A two-helix minibinder against Yarrowia coatomer subunit zeta

The starting design is a 63-residue minibinder that lays two helices against coatomer subunit zeta from Yarrowia. Every structure and outcome described here is a computed prediction, not a measurement.

Target sequence: MTSEYSVEAVLLLDKDGKRLFTKYYSPPHGDVQSHEQLQTLTTLKDQQTFEKGLAQKTHRQNGDVIIFDNKVVVYKTVVDVTLYVVGSFEENEVMLYQLVAGIKDALEILLKHSFDKRSVLEHFDLVALAIDEAVDSGVILEIDPVVIASRVTPAPAKESIAYGGVEINEQTISNVYQKWSQRAGKFFS

Starting binder: MKDEDEEIIMEMVKQLERVIKKYEKTEDPKEKRRLKRVIISLIEFLIYNLQEAEEEEEEEEEQ

Predicted structure:
């Protein structure tokens, strides 16, 4: 697993280039002298220009990798959404491809195979959590979609076993934990 | 601002409120950090949509 900065951005755009989710990652310690292209994507205006150009270049194309604006971009389109992983021109696109495939499959799991624009917007928190499990500060952490999805949806089965087989989802676990914490706080007040 | 943009912004505001409430109630430092990053992403998304709507209005006025 790589421990180096390799991902400059992760984007979810609709077919018109409108933002559904974005993360732009700065290089470690702000070493901007080595990454002049990142300086051109530090303002919202530059990012919007990049995103619209990217959407135009990838619209209705049968490819999954392009060189655009001196960057390697790997992408996958699902229904009306395109997921992009952006690296510098020098990056190995095989690692970026594994990442984009892993994130796509994780989102299909989390969104219960309704991976489209509406689901992304309605479950923005799940999308954000999944991408943060896969990439941190531009460093690839995880590409296995099942692992990514499992880390986003808490399922500590040991706690659910203690409660006698009641089916427990993420919200149920949070509610039980909150009630327990409040009771403990009252006991020590 | 278009009706579609307003609906998206209102949906994101509702999600932001929900996540902030969860963040305030969560005591696990790891989960608080995860929720803080989600809150930041939601805020960035809201700022983006407001700025994009403003730019679209300026472009329409120039036509």
């Amino acid at each position: 697993m790589t421990s180096e900065y390799s991902v400059e951005a992760v984007l979810l755009l609709d077919k018109d280039g409108k933002r559904l989710f974005t993360k732009y990652y700065s290089p470690p310690h702000g070493d901007v002298q080595s990454h002049e292209q990142l300086q051109t994507l530090t303002t919202l205006k530059d990012q919007q220009t990049f995103e619209k150009g990217l959407a135009q270049k990838t619209h209705r194309q049968n490819g999954d990798v392009i060189i655009f604006d001196n960057k390697v971009v790997v992408y996958k389109t699902v229904v009306d959404v395109t997921l992009y992983v952006v690296g510098s021109f020098e990056e190995n696109e095989v690692m970026l491809y594994q990442l984009v495939a892993g994130i796509k499959d994780a989102l299909e799991i989390l969104l219960k195979h309704s991976f489209d624009k509406r689901s992304v917007l309605e479950h923005f928190d799940l999308v954000a959590l999944a991408i943060d499990e896969a990439v941190d500060s531009g460093v690839i952490l995880e590409i296995d979609p099942v692992v990514i999805a499992s880390r986003v949806t808490p399922a500590p089965a040991k706690e659910s076993i203690a409660y006698g087989g009641v089916e427990i989802n993420e919200q149920t676990i949070s509610n039980v934990y909150q009630k327990w914490s409040q009771r403990a706080g009252k006991f020590f007040s | 601002m278009k009706d579609e943009d307003e609906e998206i912004i209102m949906e994101m505001v509702k999600q932001l409120e929900r996540v902030i409430k969860k963040y305030e109630k969560t005591e696990d430092p790891k989960e608080k950090r995860r929720l803080k990053r989600v809150i930041i992403s939601l805020i960035e998304f809201l700022i983006y949509n407001l700025q994009e709507a403003e730019e679209e209005e300026e472009e329409e006025e120039e036509q």

The binder's Ile8, Met12, Ser41, Leu42 and Phe45 cover a hydrophobic patch formed by target Leu20, Leu121 and Phe124, while its Gln15 hydrogen-bonds to the backbone of target Leu121, Glu122, Phe124 and Asp125. Around this centre, binder Asp5 pairs with target Lys18, binder Arg34 and Arg37 meet an acidic stretch, and binder Tyr48 reaches toward target Leu44. All mutations are in the binder, and this design is the current lead as we begin.

1. Tyrosine 48, which rests against target Arg19, Leu44 and Gln48, goes to leucine. The mutant is predicted to bind more weakly. Leucine only grazes target Arg19, Thr22 and Leu44, and the binder moves, taking its Ser41 off target Phe124. The shorter side chain probably cannot fill the space the ring spanned.

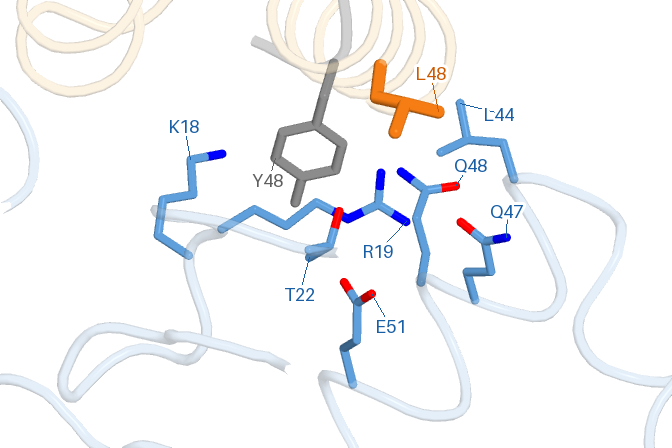
Tyrosine 48 to leucine near target Arg19, Leu44 and Gln48, with the old side chain gray, the new one orange and target residues blue. Throughout, dashed lines are the polar contacts of just the one model drawn; the text follows the consensus of the predictions, so the two can differ.

2. Glutamine 51 to leucine is paired with glutamate 55 to aspartate; the originals just brush target Leu44 and Gln48, respectively. Predicted binding is essentially unchanged, and the current lead stays. Neither replacement holds a contact, suggesting that these fringe positions contribute little.

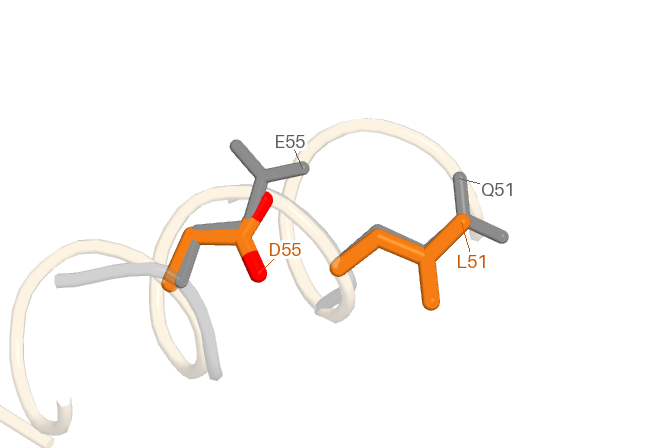
Glutamine 51 to leucine and glutamate 55 to aspartate, with no target residue close enough to draw.

3. This mutant combines glutamine 15 to leucine, tyrosine 48 to serine and glutamine 51 to leucine, changing the backbone-binding amide, the ring beside target Leu44 and a fringe residue. It is less likely to bind, by the model, which cannot place it reliably. Leucine has no side-chain hydrogen-bonding group and serine has little reach, so either of the first two mutations could be responsible.

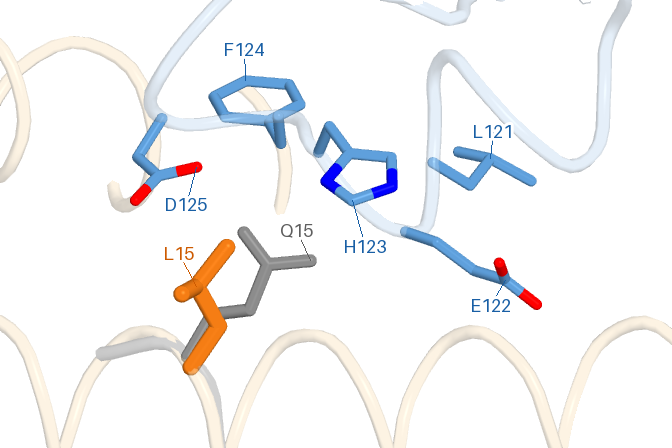
Glutamine 15 to leucine, overlaid on the earlier pose beside target Leu121 through Asp125.

4. Valine 19, which lies against target Asp125, becomes tyrosine. The result is a predicted loss. Tyrosine adds a hydrogen bond to that aspartate, but binder Arg34 loses its salt bridge to target Glu133 and binder Ser41 leaves target Phe124. Accommodating the ring seems to cost more than the new bond repays.

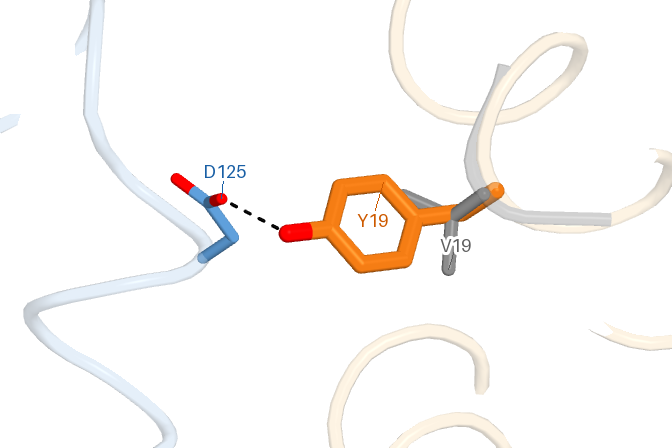
Valine 19 to tyrosine beside target Asp125.

5. Tyrosine 48 to valine comes with glutamate 55 to alanine, replacing the ring on target Arg19, Leu44 and Gln48 and a residue that skims that same glutamine. The modelled interface deteriorates. Valine retains only target Leu44, and alanine has no lasting partner. As with leucine at 48, lost coverage is the likely explanation.

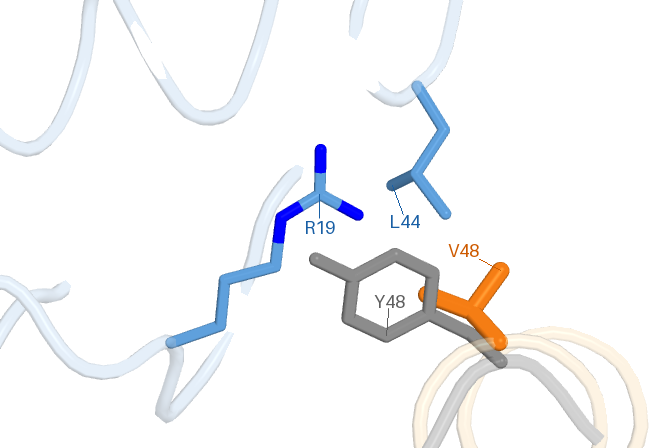
Tyrosine 48 to valine near target Arg19 and Leu44.

6. Glutamine 51, in glancing contact with target Leu44, is changed to serine. The prediction hardly moves, so the mutation is not kept. Serine holds no contact, and a new salt bridge from binder Arg18 to target Asp125 brings no evident benefit.

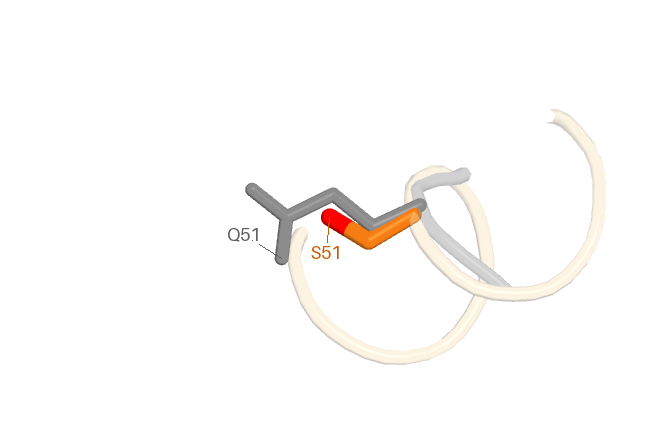
Glutamine 51 to serine, with no target residue within drawing range.

7. Isoleucine 20 to valine, lysine 22 to glutamine and leucine 42 to methionine arrive together; of the old residues, only the leucine has a steady partner, target Phe124. This is a predicted gain, and the mutant becomes the current lead. Met42 keeps the phenylalanine and also reaches target Asp125, while the other two remain free of the target. A flexible methionine may fit this edge of the patch better, but its share cannot be separated from theirs.

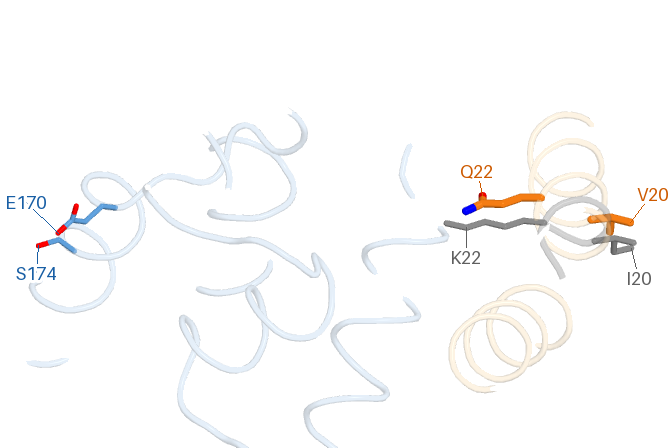
Lysine 22 to glutamine and isoleucine 20 to valine, with target Glu170 and Ser174.

8. Serine 41 goes to phenylalanine and methionine 42 to isoleucine. Both originals contact target Phe124, and the methionine also meets target Asp125. The mutant is expected to be a weaker binder. Phe41 gains target Phe21 and Lys23, but Ile42 gives up the aspartate, and binder Phe45 comes away from target Leu121 and Phe124. Added bulk may be levering the helix off the central patch.

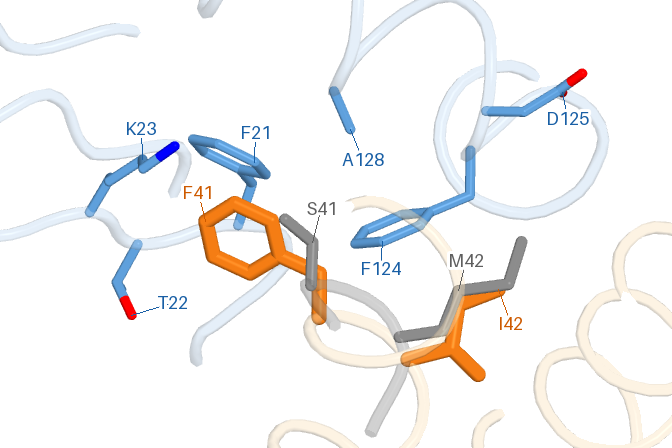
Serine 41 to phenylalanine and methionine 42 to isoleucine near target Phe21, Lys23, Phe124 and Asp125.

9. Next are valine 19 to threonine, glutamine 51 to glutamate and glutamate 52 to threonine, at positions that lightly touch target Asp125, Leu44 and Gln48, respectively. Predicted binding is about level, and none is retained. Thr19 has no stable contact, Glu51 settles against target Leu44, and Thr52 hydrogen-bonds to target Gln48. Such exposed contacts may offer little over contact with water.

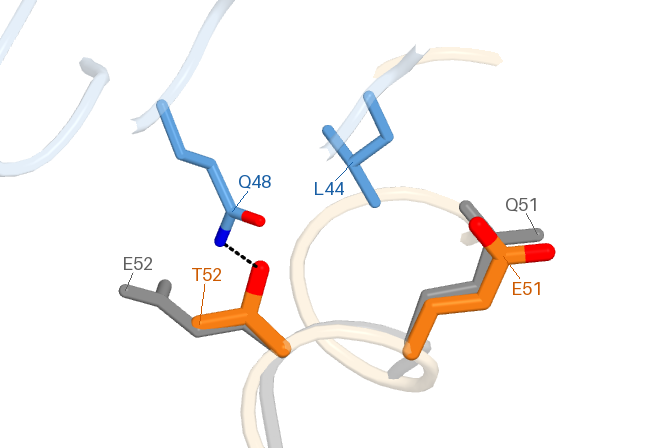
Glutamate 52 to threonine and glutamine 51 to glutamate beside target Leu44 and Gln48.

10. The mutations are glutamate 4 to arginine, methionine 12 to alanine and arginine 37 to lysine. In the current lead, these residues respectively pair with target Lys117, cover target Phe124 and pair with target Asp132. The predicted loss is large, and no dependable binding arrangement emerges. Putting a positive charge opposite a lysine and hollowing out the hydrophobic centre are both plausible causes, though neither is tested alone.

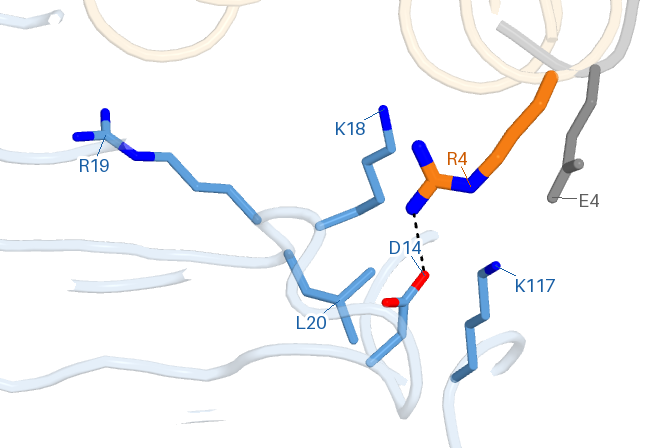
Glutamate 4 to arginine near target Asp14, Lys18, Arg19 and Lys117.

11. Methionine 10 to isoleucine and glutamate 17 to alanine alter residues with no steady hold on the target. The mutant is predicted to bind more tightly and takes over as the current lead. The new residues make no steady contacts either, so the interface does not explain the gain. Alanine's preference for helices might help, but that is conjecture.

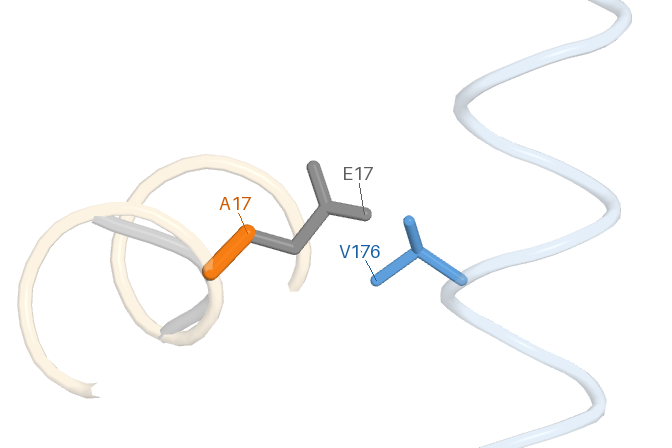
Glutamate 17 to alanine, with target Val176.

12. Isoleucine 9, also without a regular target partner, becomes tyrosine. The modelled interface deteriorates sharply. Tyrosine finds no lasting contact, and binder Met42 loses target Asp125, which seems too little to explain the drop. The larger ring may disturb how the binder's own helices fit together.

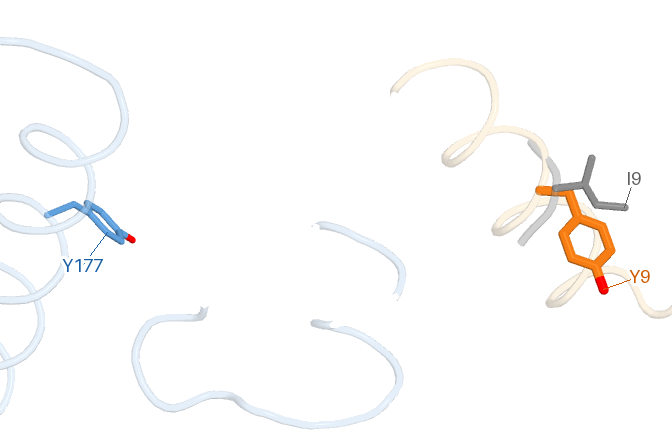
Isoleucine 9 to tyrosine, with target Tyr177.

13. Glutamine 15 to tyrosine replaces the amide bonded to the target backbone, while glutamate 52 to glutamine changes a residue now grazing target Lys18. The prediction is much the same, and the current lead stands. Tyr15 keeps backbone hydrogen bonds to target Phe124 and Asp125, adds one to the aspartate side chain and leans on target Glu122. Gln52 bonds to target Gln48. Unlike leucine, tyrosine can apparently take over part of the amide's job, although Gln52 may offset some cost.

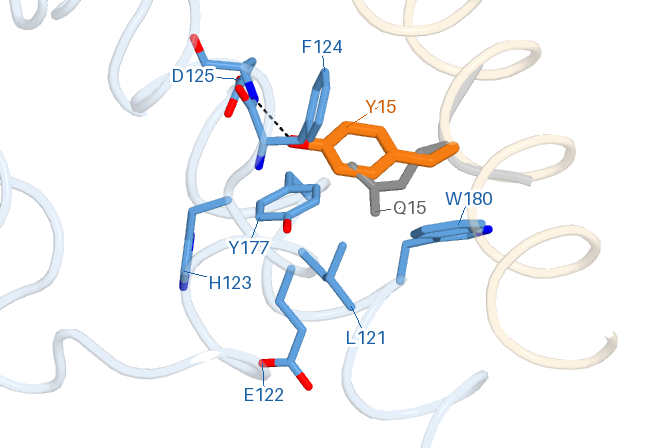
Glutamine 15 to tyrosine beside target Leu121 through Asp125, Tyr177 and Trp180.

14. Arginine 34 is changed to lysine. The arginine lies along target Leu129, forms a salt bridge with target Glu133 and bonds to the backbone of target Arg151. The mutant is expected to be a stronger binder and is now the current lead. Lysine keeps only the salt bridge, so the contacts alone do not account for the gain. Perhaps the slimmer side chain supplies the charge while letting the helix settle more comfortably.

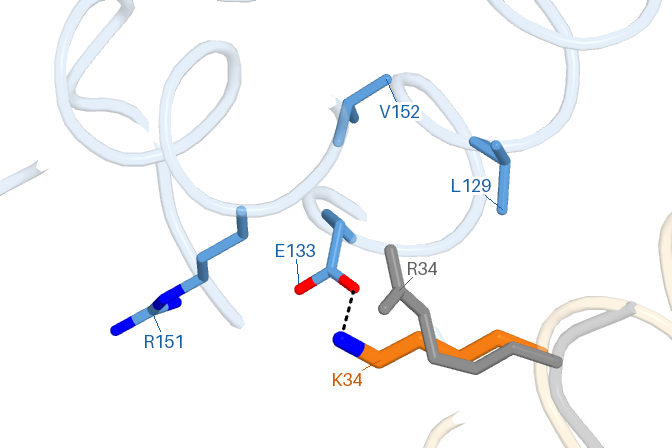
Arginine 34 to lysine near target Leu129, Glu133 and Arg151.

15. This mutant carries glutamate 11 to leucine, valine 38 to isoleucine and tyrosine 48 to phenylalanine. The glutamate has no fixed partner, the valine sits against target Asp125, Ala128 and Leu129, and the tyrosine both packs and hydrogen-bonds with target Gln48. It is predicted to bind far more weakly. Leu11 gains target Arg118, Leu121 and Glu122, but Ile38 loses target Ala128, Phe48 lacks the hydrogen bond, and binder Gln15 loses most of its backbone bonds. New hydrophobic contact seems a poor trade for those polar anchors, though no single mutation can be blamed.

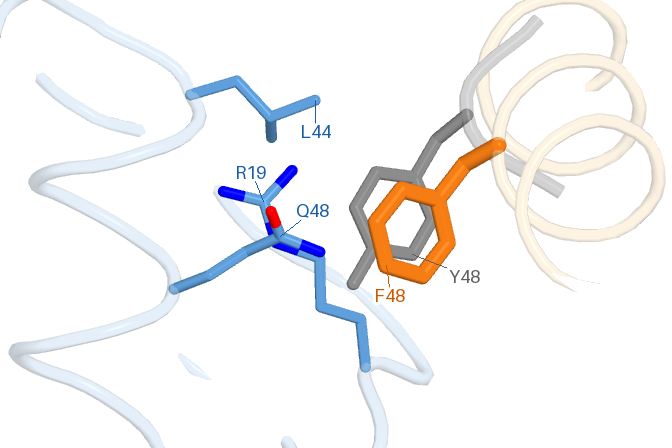
Tyrosine 48 to phenylalanine against target Arg19, Leu44 and Gln48.

16. Isoleucine 9 to tyrosine is combined with valine 19 to tyrosine; the isoleucine has no consistent contact, and the valine skims target Asp125. The mutant is much less likely to bind, by the model. Tyr9 reaches target Trp180, and Tyr19 spreads over target Asp125, Leu129, Pro154 and Ala155. Yet binder Asp5 loses target Lys18, and binder Gln15 loses backbone bonds to target Leu121 and Phe124. The rings probably pull the first helix out of position, and each was also unfavorable alone.

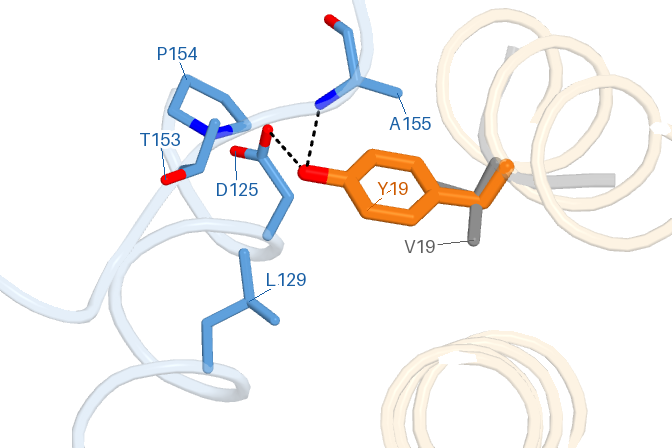
Valine 19 to tyrosine near target Asp125, Leu129, Pro154 and Ala155.

17. Methionine 12 to glutamine, lysine 34 to leucine and phenylalanine 45 to tyrosine change the two residues over target Phe124 and Leu20's patch, along with the partner of target Glu133. There is a large predicted loss, with no trustworthy placement of the binder. Introducing polar groups into the hydrophobic centre and removing the salt bridge could each contribute.

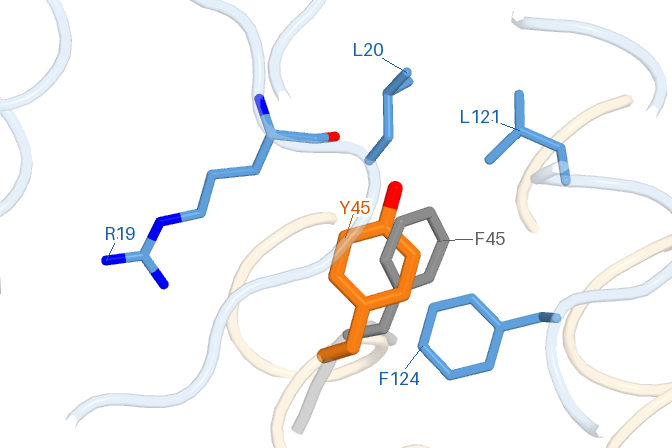
Phenylalanine 45 to tyrosine, overlaid on the earlier pose near target Leu20, Leu121 and Phe124.

The best design overall is mutant 14, which has a confidently modelled interface and is predicted to bind far more tightly than the start. It carries Ile10, Ala17, Val20, Gln22, Lys34 and Met42, of which only the last two steadily contact the target.

Final binder: MKDEDEEIIIEMVKQLARVVKQYEKTEDPKEKRKLKRVIISMIEFLIYNLQEAEEEEEEEEEQ

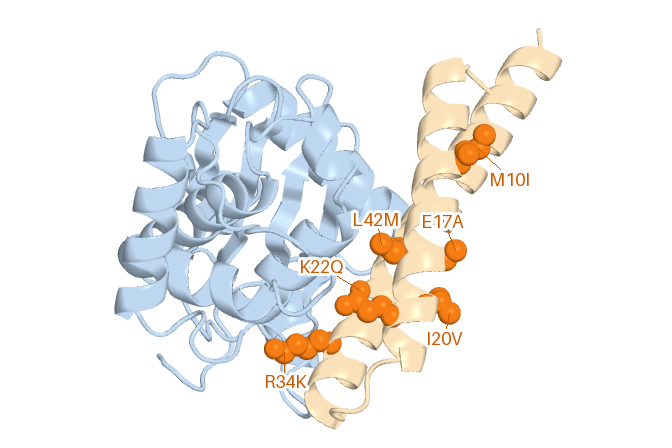
The final complex, with the target pale blue, the binder pale orange and the mutated side chains as orange spheres.

The predictions favor a hydrophobic centre, with binder Ile8, Met12, Met42 and Phe45 covering target Leu20, Leu121 and Phe124, flanked by compact Ser41 and Val38. Binder position 15 appears to need a side chain that hydrogen-bonds to the target backbone around Phe124, as glutamine does and tyrosine partly can. At the edges, the favored residues are binder Asp5 opposite target Lys18, binder Lys34 opposite target Glu133, and binder Tyr48 spanning target Arg19, Leu44 and Gln48. Binder positions 51, 52 and 55 look tolerant.

The clearest things to avoid are tyrosine at binder positions 9 and 19 and a smaller aliphatic residue at 48. Combined mutants also caution against polar or undersized residues in the centre, extra bulk at 38 or 41, and positive charge at 4. Throughout, the predictions favor preserving the central contacts over adding new ones that displace them.